User: Which surface of the transcription and mRNA export factor ENY2, from Pyroglyphidae mites, does this nanobody cover?

Target: MNITNIEDEESKFRRDAHRYLIESGERDRLVQILNDKLKTCEWHHNVSICCRELLSEIGVDNINFDSLVEHITPKAKDMVPNDVKSEMVNIIQTTLEKKFNVR

Starting nanobody: QVQLVESGGGLVQAGASLRLSCAASGSTAILDSGVFGWYRQAPGKQRELVAAIFAVNDGTNYADSVKGRFTISRDRAKNMVYLQMNSLKPEDTAVYYCNFMVFEGVRLVHSWGQGTQVTVSS

Predicted structure:
Amino acid sequence: MNITNIEDEESKFRRDAHRYLIESGERDRLVQILNDKLKTCEWHHNVSICCRELLSEIGVDNINFDSLVEHITPKAKDMVPNDVKSEMVNIIQTTLEKKFNVR
Amino acid sequence: QVQLVESGGGLVQAGASLRLSCAASGSTAILDSGVFGWYRQAPGKQRELVAAIFAVNDGTNYADSVKGRFTISRDRAKNMVYLQMNSLKPEDTAVYYCNFMVFEGVRLVHSWGQGTQVTVSS
């Protein structure tokens, strides 16, 4: 199976949507909405604990900034409450439907 | 937006002490949700993390080379972060940078100060 050919149209849409979100300022607006939602729950507290545990496990001497970002970003994403994830997906879908008329 | 201004660097003899200060400006909500760090960079070397303090619980982590000699601390009322450096060695000679890490959304971003020079002579 040629996975590259199957993904070309979806990959192009994802690139077009990503570029639109950045160039239109919608990405900044969506990030601001996410930040506001995360402030109303324990996300920052829990992620900070996770960061400190990670730093202790890896060791300060074995970590630099890029490595810290690489390790923590997926954990931070996974710690977002499911209701916040669902709401963000709905907001993103609504934003893209207005621009690209998709469902 | 977080701004950081370091002070307290200088030239000292081996065995001396220095206290570095970092004045942080930004909203209390942001400053209380992130991680302050002191990094250092010696000539020709990569910038390395020296000490970190986590705003959530004031927990700290240190590089092995400074454990027992350096102490990171925070004054929440003044939005100051300090690095007390005791028993300084020539190997501690570097530019020291205050750093603040915080999440924007789920992405970790950071702010840097301009750095303060610490020189330890024998």
């Amino acid at each position: 199976m040629n996975i590259t050919n199957i993904e070309d149209e979806e990959s192009k849409f994802r690139r077009d949507a990503h570029r639109y979100l950045i160039e239109s300022g919608e990405r900044d607006r969506l990030v601001q909405i996410l930040n506001d939602k995360l402030k109303t729950c324990e996300w920052h507290h829990n992620v900070s604990i996770c960061c400190r545990e990670l730093l202790s496990e890896i060791g300060v001497d074995n970590i630099n900034f890029d490595s810290l970002v690489e390790h923590i970003t997926p954990k931070a994403k996974d710690m977002v409450p499911n209701d916040v994830k669902s709401e963000m997906v709905n907001i993103i879908q609504t934003t893209l439907e207005k621009k690209f008329n998709v469902r | 937006q977080v701004q950081l201004v370091e002070s307290g660097g200088g030239l000292v003899q081996a065995g001396a002490s220095l206290r570095l200060s970092c004045a942080a400006s930004g909203s209390t909500a942001i400053l209380d949700s992130g991680v302050f760090g002191w990094y250092r960079q010696a000539p020709g070397k990569q910038r390395e993390l020296v000490a970190a303090i986590f705003a959530v619980n004031d927990g700290t982590n240190y590089a092995d080379s400074v454990k027992g000699r350096f102490t990171i601390s925070r004054d929440r009322a003044k939005n100051m972060v300090y690095l007390q450096m005791n028993s300084l060695k020539p190997e501690d000679t570097a530019v020291y940078y205050c750093n603040f890490m915080v999440f924007e959304g789920v992405r970790l971003v950071h702010s840097w100060g301009q750095g303060t020079q610490v020189t330890v002579s024998s």

Advisor: It covers a mostly helical surface, where hydrophobic target residues such as Trp43, Leu55, Phe65 and Ile72 lie alongside polar ones such as Asn35, Arg52 and Ser56. Numbering is sequential along each chain and follows no antibody scheme. All structures and outcomes here come from computation, with nothing measured by experiment.

User: In the binder's CDR3, Val106 rests on the target's Trp43 and Lys77, and His110 on its Phe65. What do Val106Pro and His110Asn do together?

Advisor: Predicted binding is weaker, so the starting sequence remains the working design. Pro106 touches the target's Leu34 instead, while Asn110 still meets Phe65. A stiffened loop or the loss of histidine's ring could be responsible, but the mutations cannot be separated.

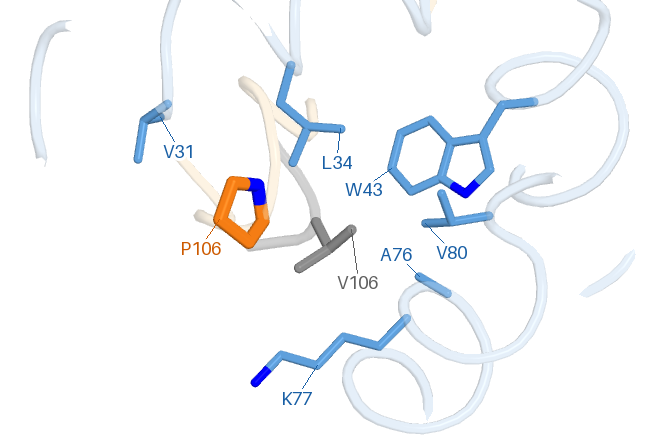
Val106Pro near the target's Leu34, Trp43 and Lys77, with the old side chain gray, the new one orange and target residues blue. Only one of the repeated predictions is pictured each time, with dashes for its possible hydrogen bonds; the text goes by what most predictions agree on, which may be fewer bonds.

User: What about Val106Ile alone, at that contact with Trp43 and Lys77?

Advisor: Predicted binding is essentially unchanged, and valine stays. Isoleucine touches the same target residues, so its extra carbon apparently adds little.

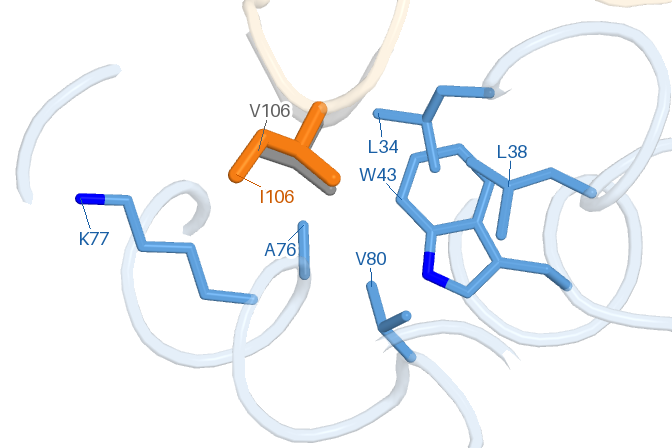
Val106Ile with the target's Trp43 and Lys77.

User: The binder's Ser33, in CDR1, only grazes the target's His44. How does Ser33Leu fare?

Advisor: The modelled interface improves, and this becomes the working design. Leu33 lies against both Lys39 and His44 of the target. It probably covers the lysine's hydrocarbon stem and the histidine's ring, which serine is too short to do.

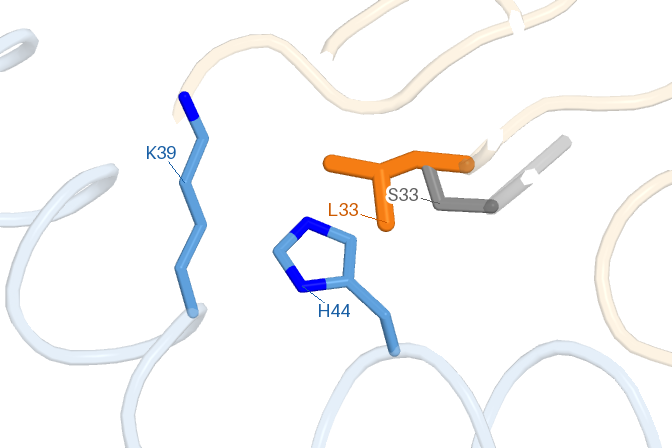
Ser33Leu with the target's Lys39 and His44.

User: With leucine now against Lys39 and His44, what follows from Leu33Met?

Advisor: This design is expected to be a weaker binder, so leucine is kept. Methionine has the same partners, and the contacts do not explain the difference. Its more flexible chain may cost more to hold in place.

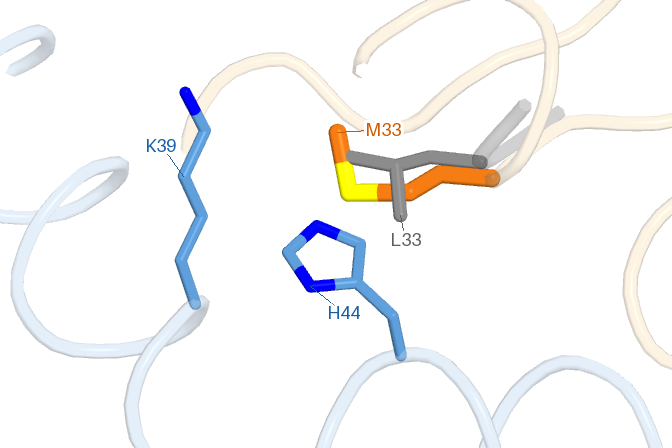
Leu33Met with the target's Lys39 and His44.

User: Back in CDR3, the binder's His110 leans on the target's Phe65. What does His110Tyr do?

Advisor: It is predicted to improve binding and joins Leu33 in the working design. Tyr110 keeps the Phe65 contact, and its larger ring plausibly suits that aromatic partner. Nearby, the binder's Asn99 takes over from Met101 against Phe65, and its Phe103 reaches the target's Thr73.

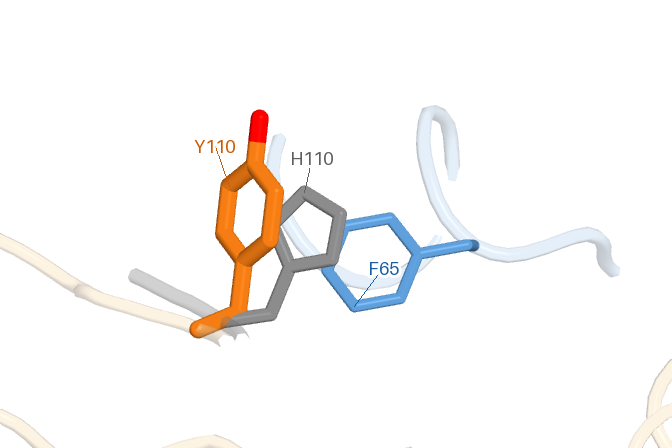
His110Tyr with the target's Phe65.

User: The binder's Phe54, in CDR2, spans the target's Ser48, Cys51, Arg52 and Leu55. What happens with Phe54Thr?

Advisor: The modelled interface deteriorates sharply, and Phe54 stays. Threonine touches Ser48 and Ile49 and hydrogen-bonds to Arg52, but leaves Cys51 and Leu55. Other contacts shift too, including loss of the backbone hydrogen bond between the binder's Asp64 and the target's Asp61. New polar contacts evidently cannot replace the ring's broad coverage.

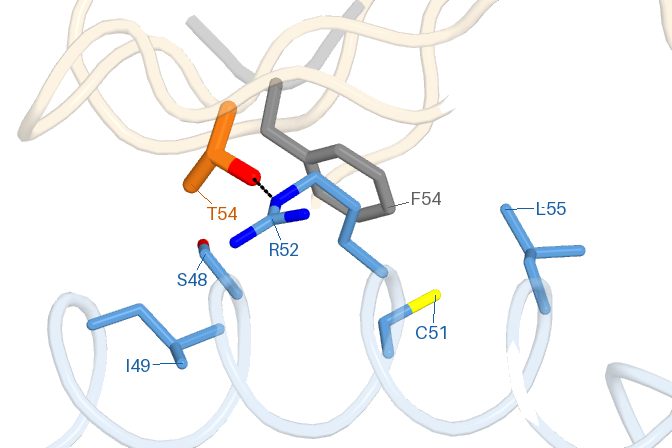
Phe54Thr with the target's Ser48, Ile49, Cys51, Arg52 and Leu55.

User: In CDR3, the binder's Gly105 brushes the target's Val31, Leu34, Asn35, Leu38 and Trp43. How does Gly105Met turn out?

Advisor: Predicted binding is much weaker, so glycine is retained. Met105 meets Val31 and makes a backbone hydrogen bond to Asn35, which leaves the size of the loss unexplained. The loop may need glycine's small size or backbone freedom.

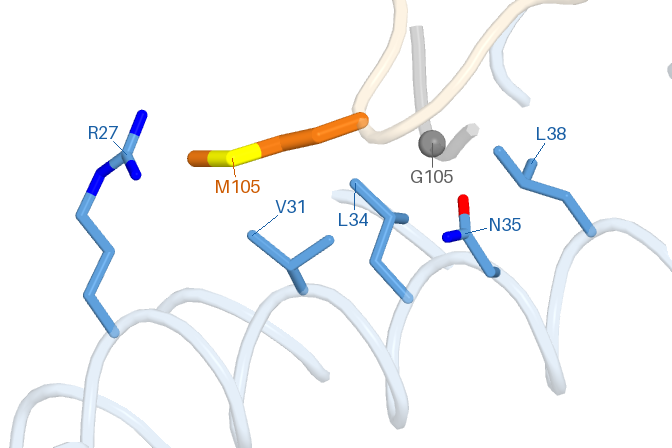
Gly105Met with the target's Val31, Leu34, Asn35 and Leu38.

User: In CDR2, Gly59 skims the target's Arg52, while Asn61 rests on its Leu55 and hydrogen-bonds to its Ser56. What about Gly59Gln with Asn61Gly?

Advisor: The pair is predicted to impair binding, and neither is adopted. Gln59 lies along Arg52 and hydrogen-bonds to it, but Gly61 has no lasting contact with the target. Losing asparagine's interactions may outweigh the gain, though neither mutation is seen alone.

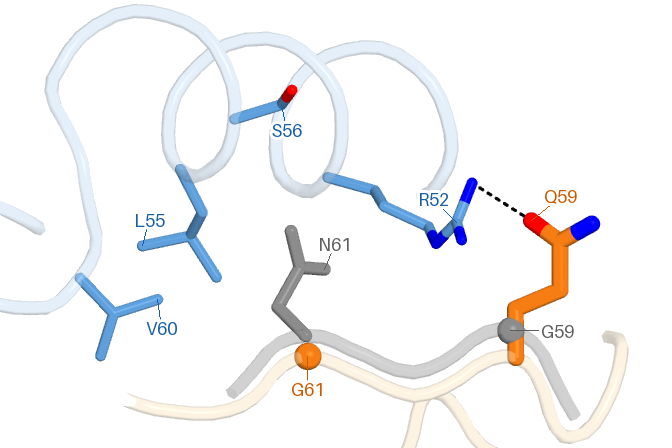
Asn61Gly and Gly59Gln with the target's Arg52, Leu55 and Ser56.

User: The binder's Phe103, in CDR3, sits among the target's Trp43, Val47, Ile72, Thr73 and Ala76. What is the effect of Phe103Leu?

Advisor: This is expected to be a far weaker binder, and Phe103 remains. Of those partners, leucine keeps only Trp43, though it adds a backbone hydrogen bond to His44. Hydrophobicity alone seems insufficient: this pocket probably needs the reach of a ring.

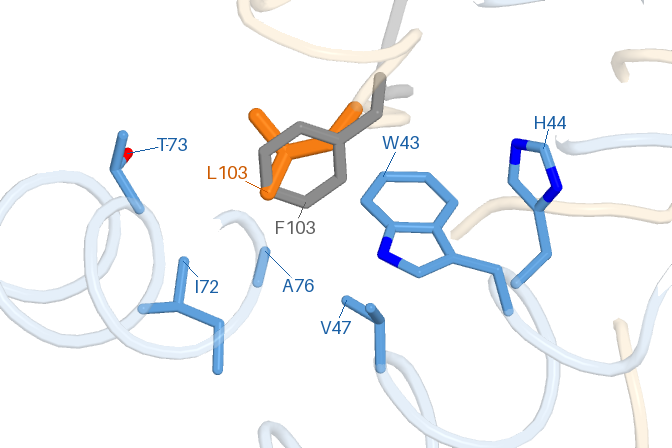
Phe103Leu with the target's Trp43, His44, Val47, Ile72, Thr73 and Ala76.

User: And Asn99Ser, where the binder's CDR3 asparagine touches the target's Phe65?

Advisor: The modelled interface deteriorates, so asparagine stays. Ser99 makes no consistent target contact, likely because it is too short. The binder's Val56 also loses the target's His45, and its Phe103 loses Thr73.

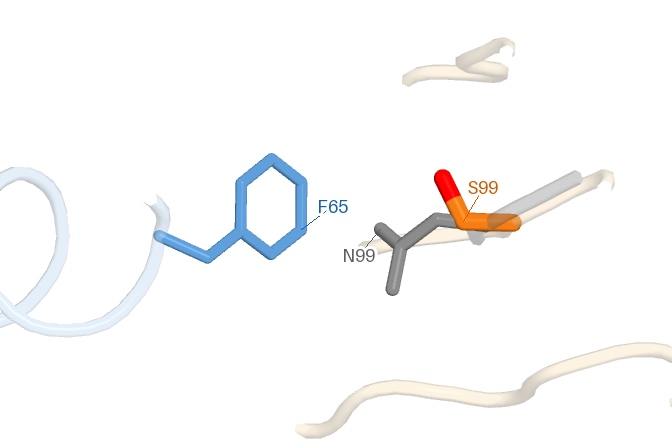
Asn99Ser with the target's Phe65.

User: Returning to Gly105 and its light contacts around the target's Leu34 and Trp43, what does Gly105Pro do?

Advisor: It is predicted to impair binding, though less than methionine, and is set aside. Proline nestles against Leu34, Leu38 and Trp43, and the binder's Glu104 hydrogen-bonds to Asn35. However, the binder's Tyr39 and Asn99 leave the target's Phe65, and its Leu49 leaves Leu55. A side chain here may gain local contact at the expense of the overall fit.

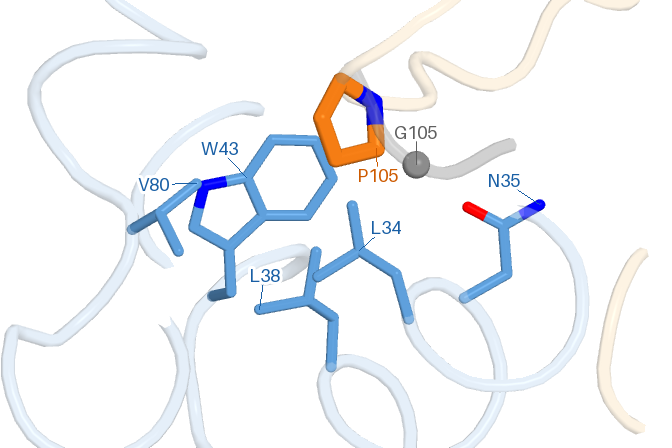
Gly105Pro, with the old binder laid onto the new pose, near the target's Leu34, Leu38 and Trp43.

User: How does Phe54Leu compare, at the ring covering the target's Ser48, Cys51, Arg52 and Leu55?

Advisor: Predicted binding is weaker than with phenylalanine, which stays, though the drop is smaller than with threonine. Leucine touches Ser48, Ile49 and Arg52. Both replacements give up Cys51 and Leu55, suggesting that reaching them matters.

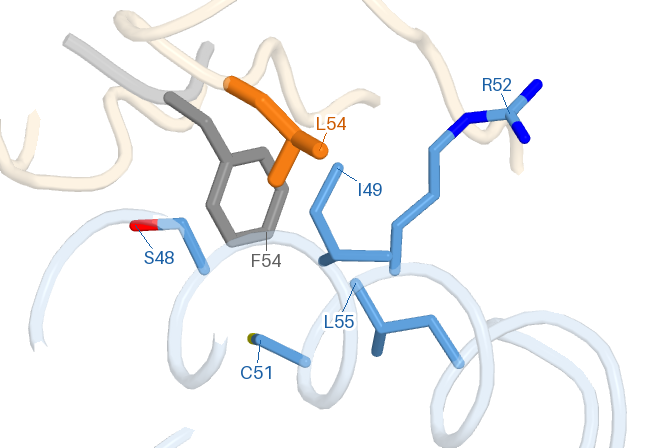
Phe54Leu with the target's Ser48, Ile49, Cys51, Arg52 and Leu55.

User: The binder's Arg107, in CDR3, starts out near the target's Arg27 but has no stable contact in the working design. What about Arg107Gln?

Advisor: The modelled interface is about as good as before, and arginine is kept. Glutamine finds no lasting partner either, so any repulsion between the arginines is probably unimportant.

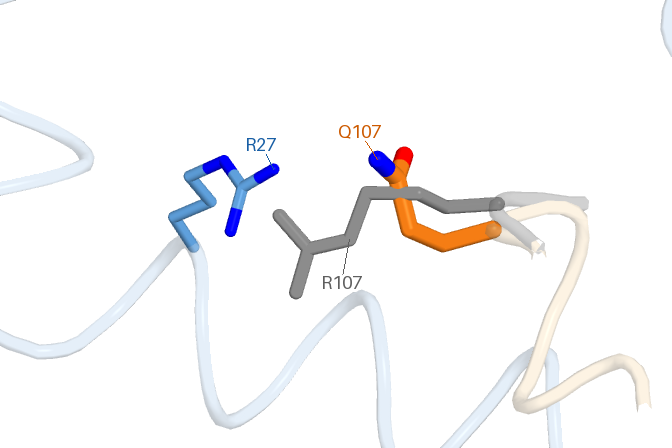
Arg107Gln with the target's Arg27.

User: The binder's Gly59 just reaches the target's Arg52, and its Leu108, in CDR3, rests on Val69. What comes of Gly59Pro with Leu108Ile?

Advisor: The result is expected to be a weaker binder, and both are dropped. Pro59 touches the target's Val60, and Ile108 meets Ile72 as well as Val69. But the binder's Thr60 loses its backbone hydrogen bond to Arg52, Phe54 leaves Ser48, and Leu49 leaves Leu55. Proline may distort CDR2, although the loss cannot be assigned to either mutation.

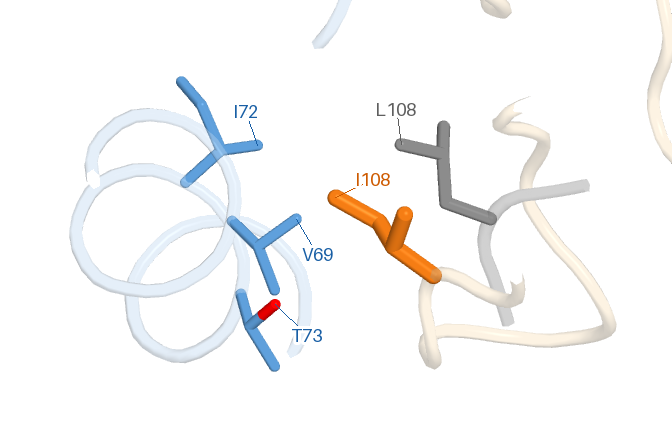
Leu108Ile with the target's Val69, Ile72 and Thr73.

User: What does Leu33Tyr do where the binder meets the target's Lys39 and His44?

Advisor: Predicted binding holds about level, so Leu33 remains. Tyrosine covers the same residues. Given methionine's result, size alone is unlikely to be the requirement; a branched or ring-shaped side chain may fit best.

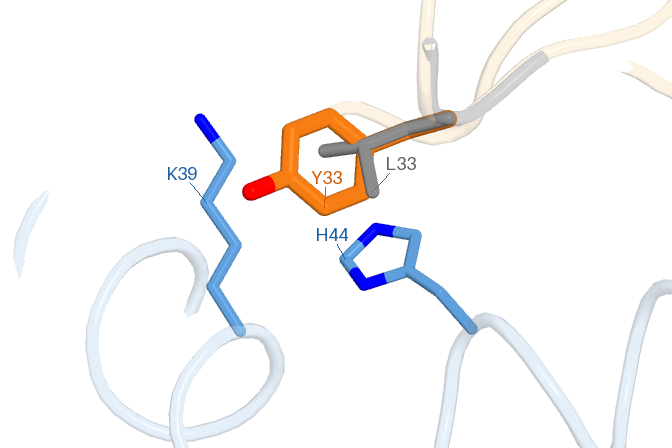
Leu33Tyr with the target's Lys39 and His44.

User: The binder's Ile30, in CDR1, grazes the target's Lys39, and Gly59 does the same at Arg52. What about Ile30Glu with Gly59Gln?

Advisor: Predicted binding is stronger, and both enter the working design. Gln59 again lies along Arg52 and hydrogen-bonds to it, this time with the binder's Asn61 intact. Glu30 has no persistent target contact, though its charge might suit nearby Lys39. Glutamine offers the more visible explanation, but neither mutation can be credited alone.

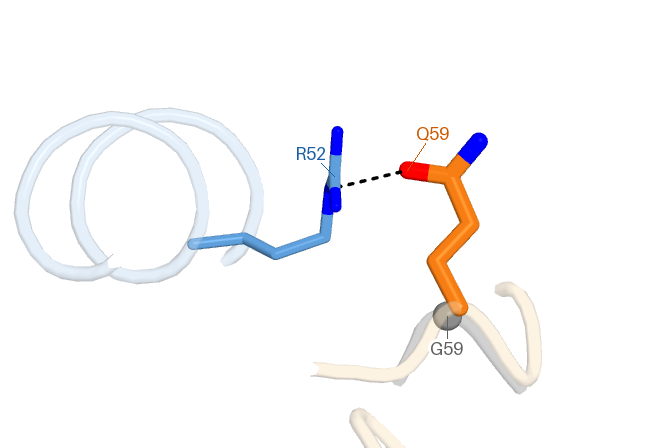
Gly59Gln with the target's Arg52.

User: The binder's Phe103 now contacts the target's Trp43, Val47, Ile72 and Ala76, with a backbone hydrogen bond to His44. What happens with Phe103Asp?

Advisor: It is predicted to impair binding severely, and Phe103 is kept. No reliable bound arrangement emerges, so new contacts cannot be described. A short, charged side chain would presumably leave this hydrophobic pocket unfilled and be costly to bury.

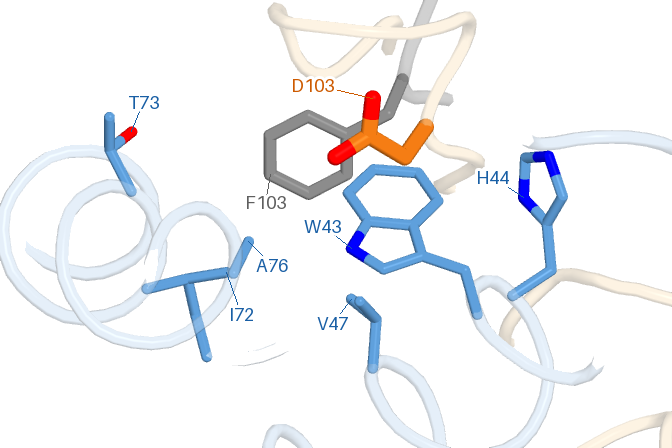
Phe103Asp with the target's Trp43, His44, Val47, Ile72, Thr73 and Ala76.

User: Which design comes out best overall?

Advisor: The one carrying Ile30Glu, Ser33Leu, Gly59Gln and His110Tyr. It is expected to be a much stronger binder than the starting nanobody, and its interface is modelled with confidence.

Final nanobody: QVQLVESGGGLVQAGASLRLSCAASGSTAELDLGVFGWYRQAPGKQRELVAAIFAVNDQTNYADSVKGRFTISRDRAKNMVYLQMNSLKPEDTAVYYCNFMVFEGVRLVYSWGQGTQVTVSS

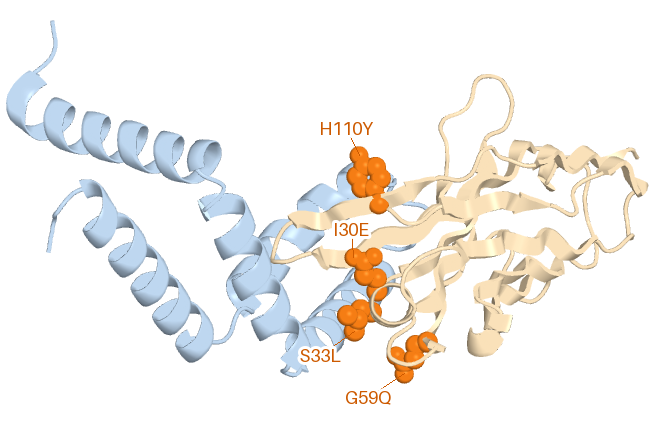
The whole final complex, with the target pale blue, the binder pale orange and side chains that differ from the start as orange spheres.

User: What does this target want from a binder?

Advisor: The predictions favor two aromatic anchors on the binder: Phe103 in the pocket formed by the target's Trp43, Val47, Ile72 and Ala76, and Phe54 across its Ser48, Cys51, Arg52 and Leu55. Against the target's Phe65, they prefer tyrosine at binder position 110 and asparagine at 99. Leucine or tyrosine at binder position 33 suits the target's Lys39 and His44.

Around the target's Arg52 and Ser56, the favored design makes hydrogen bonds through the binder's Gln59, Thr60 backbone and Asn61, though support for Gln59, Asn61 and Glu30 comes only from paired mutations. Binder position 106 accepts valine or isoleucine, and 107 accepts arginine or glutamine.

The predictions argue against shrinking either anchor, putting aspartate in the hydrophobic pocket, shortening Asn99, using methionine at 33, or replacing Gly105 with methionine or proline. Added contacts appear most useful when they leave the existing fit intact.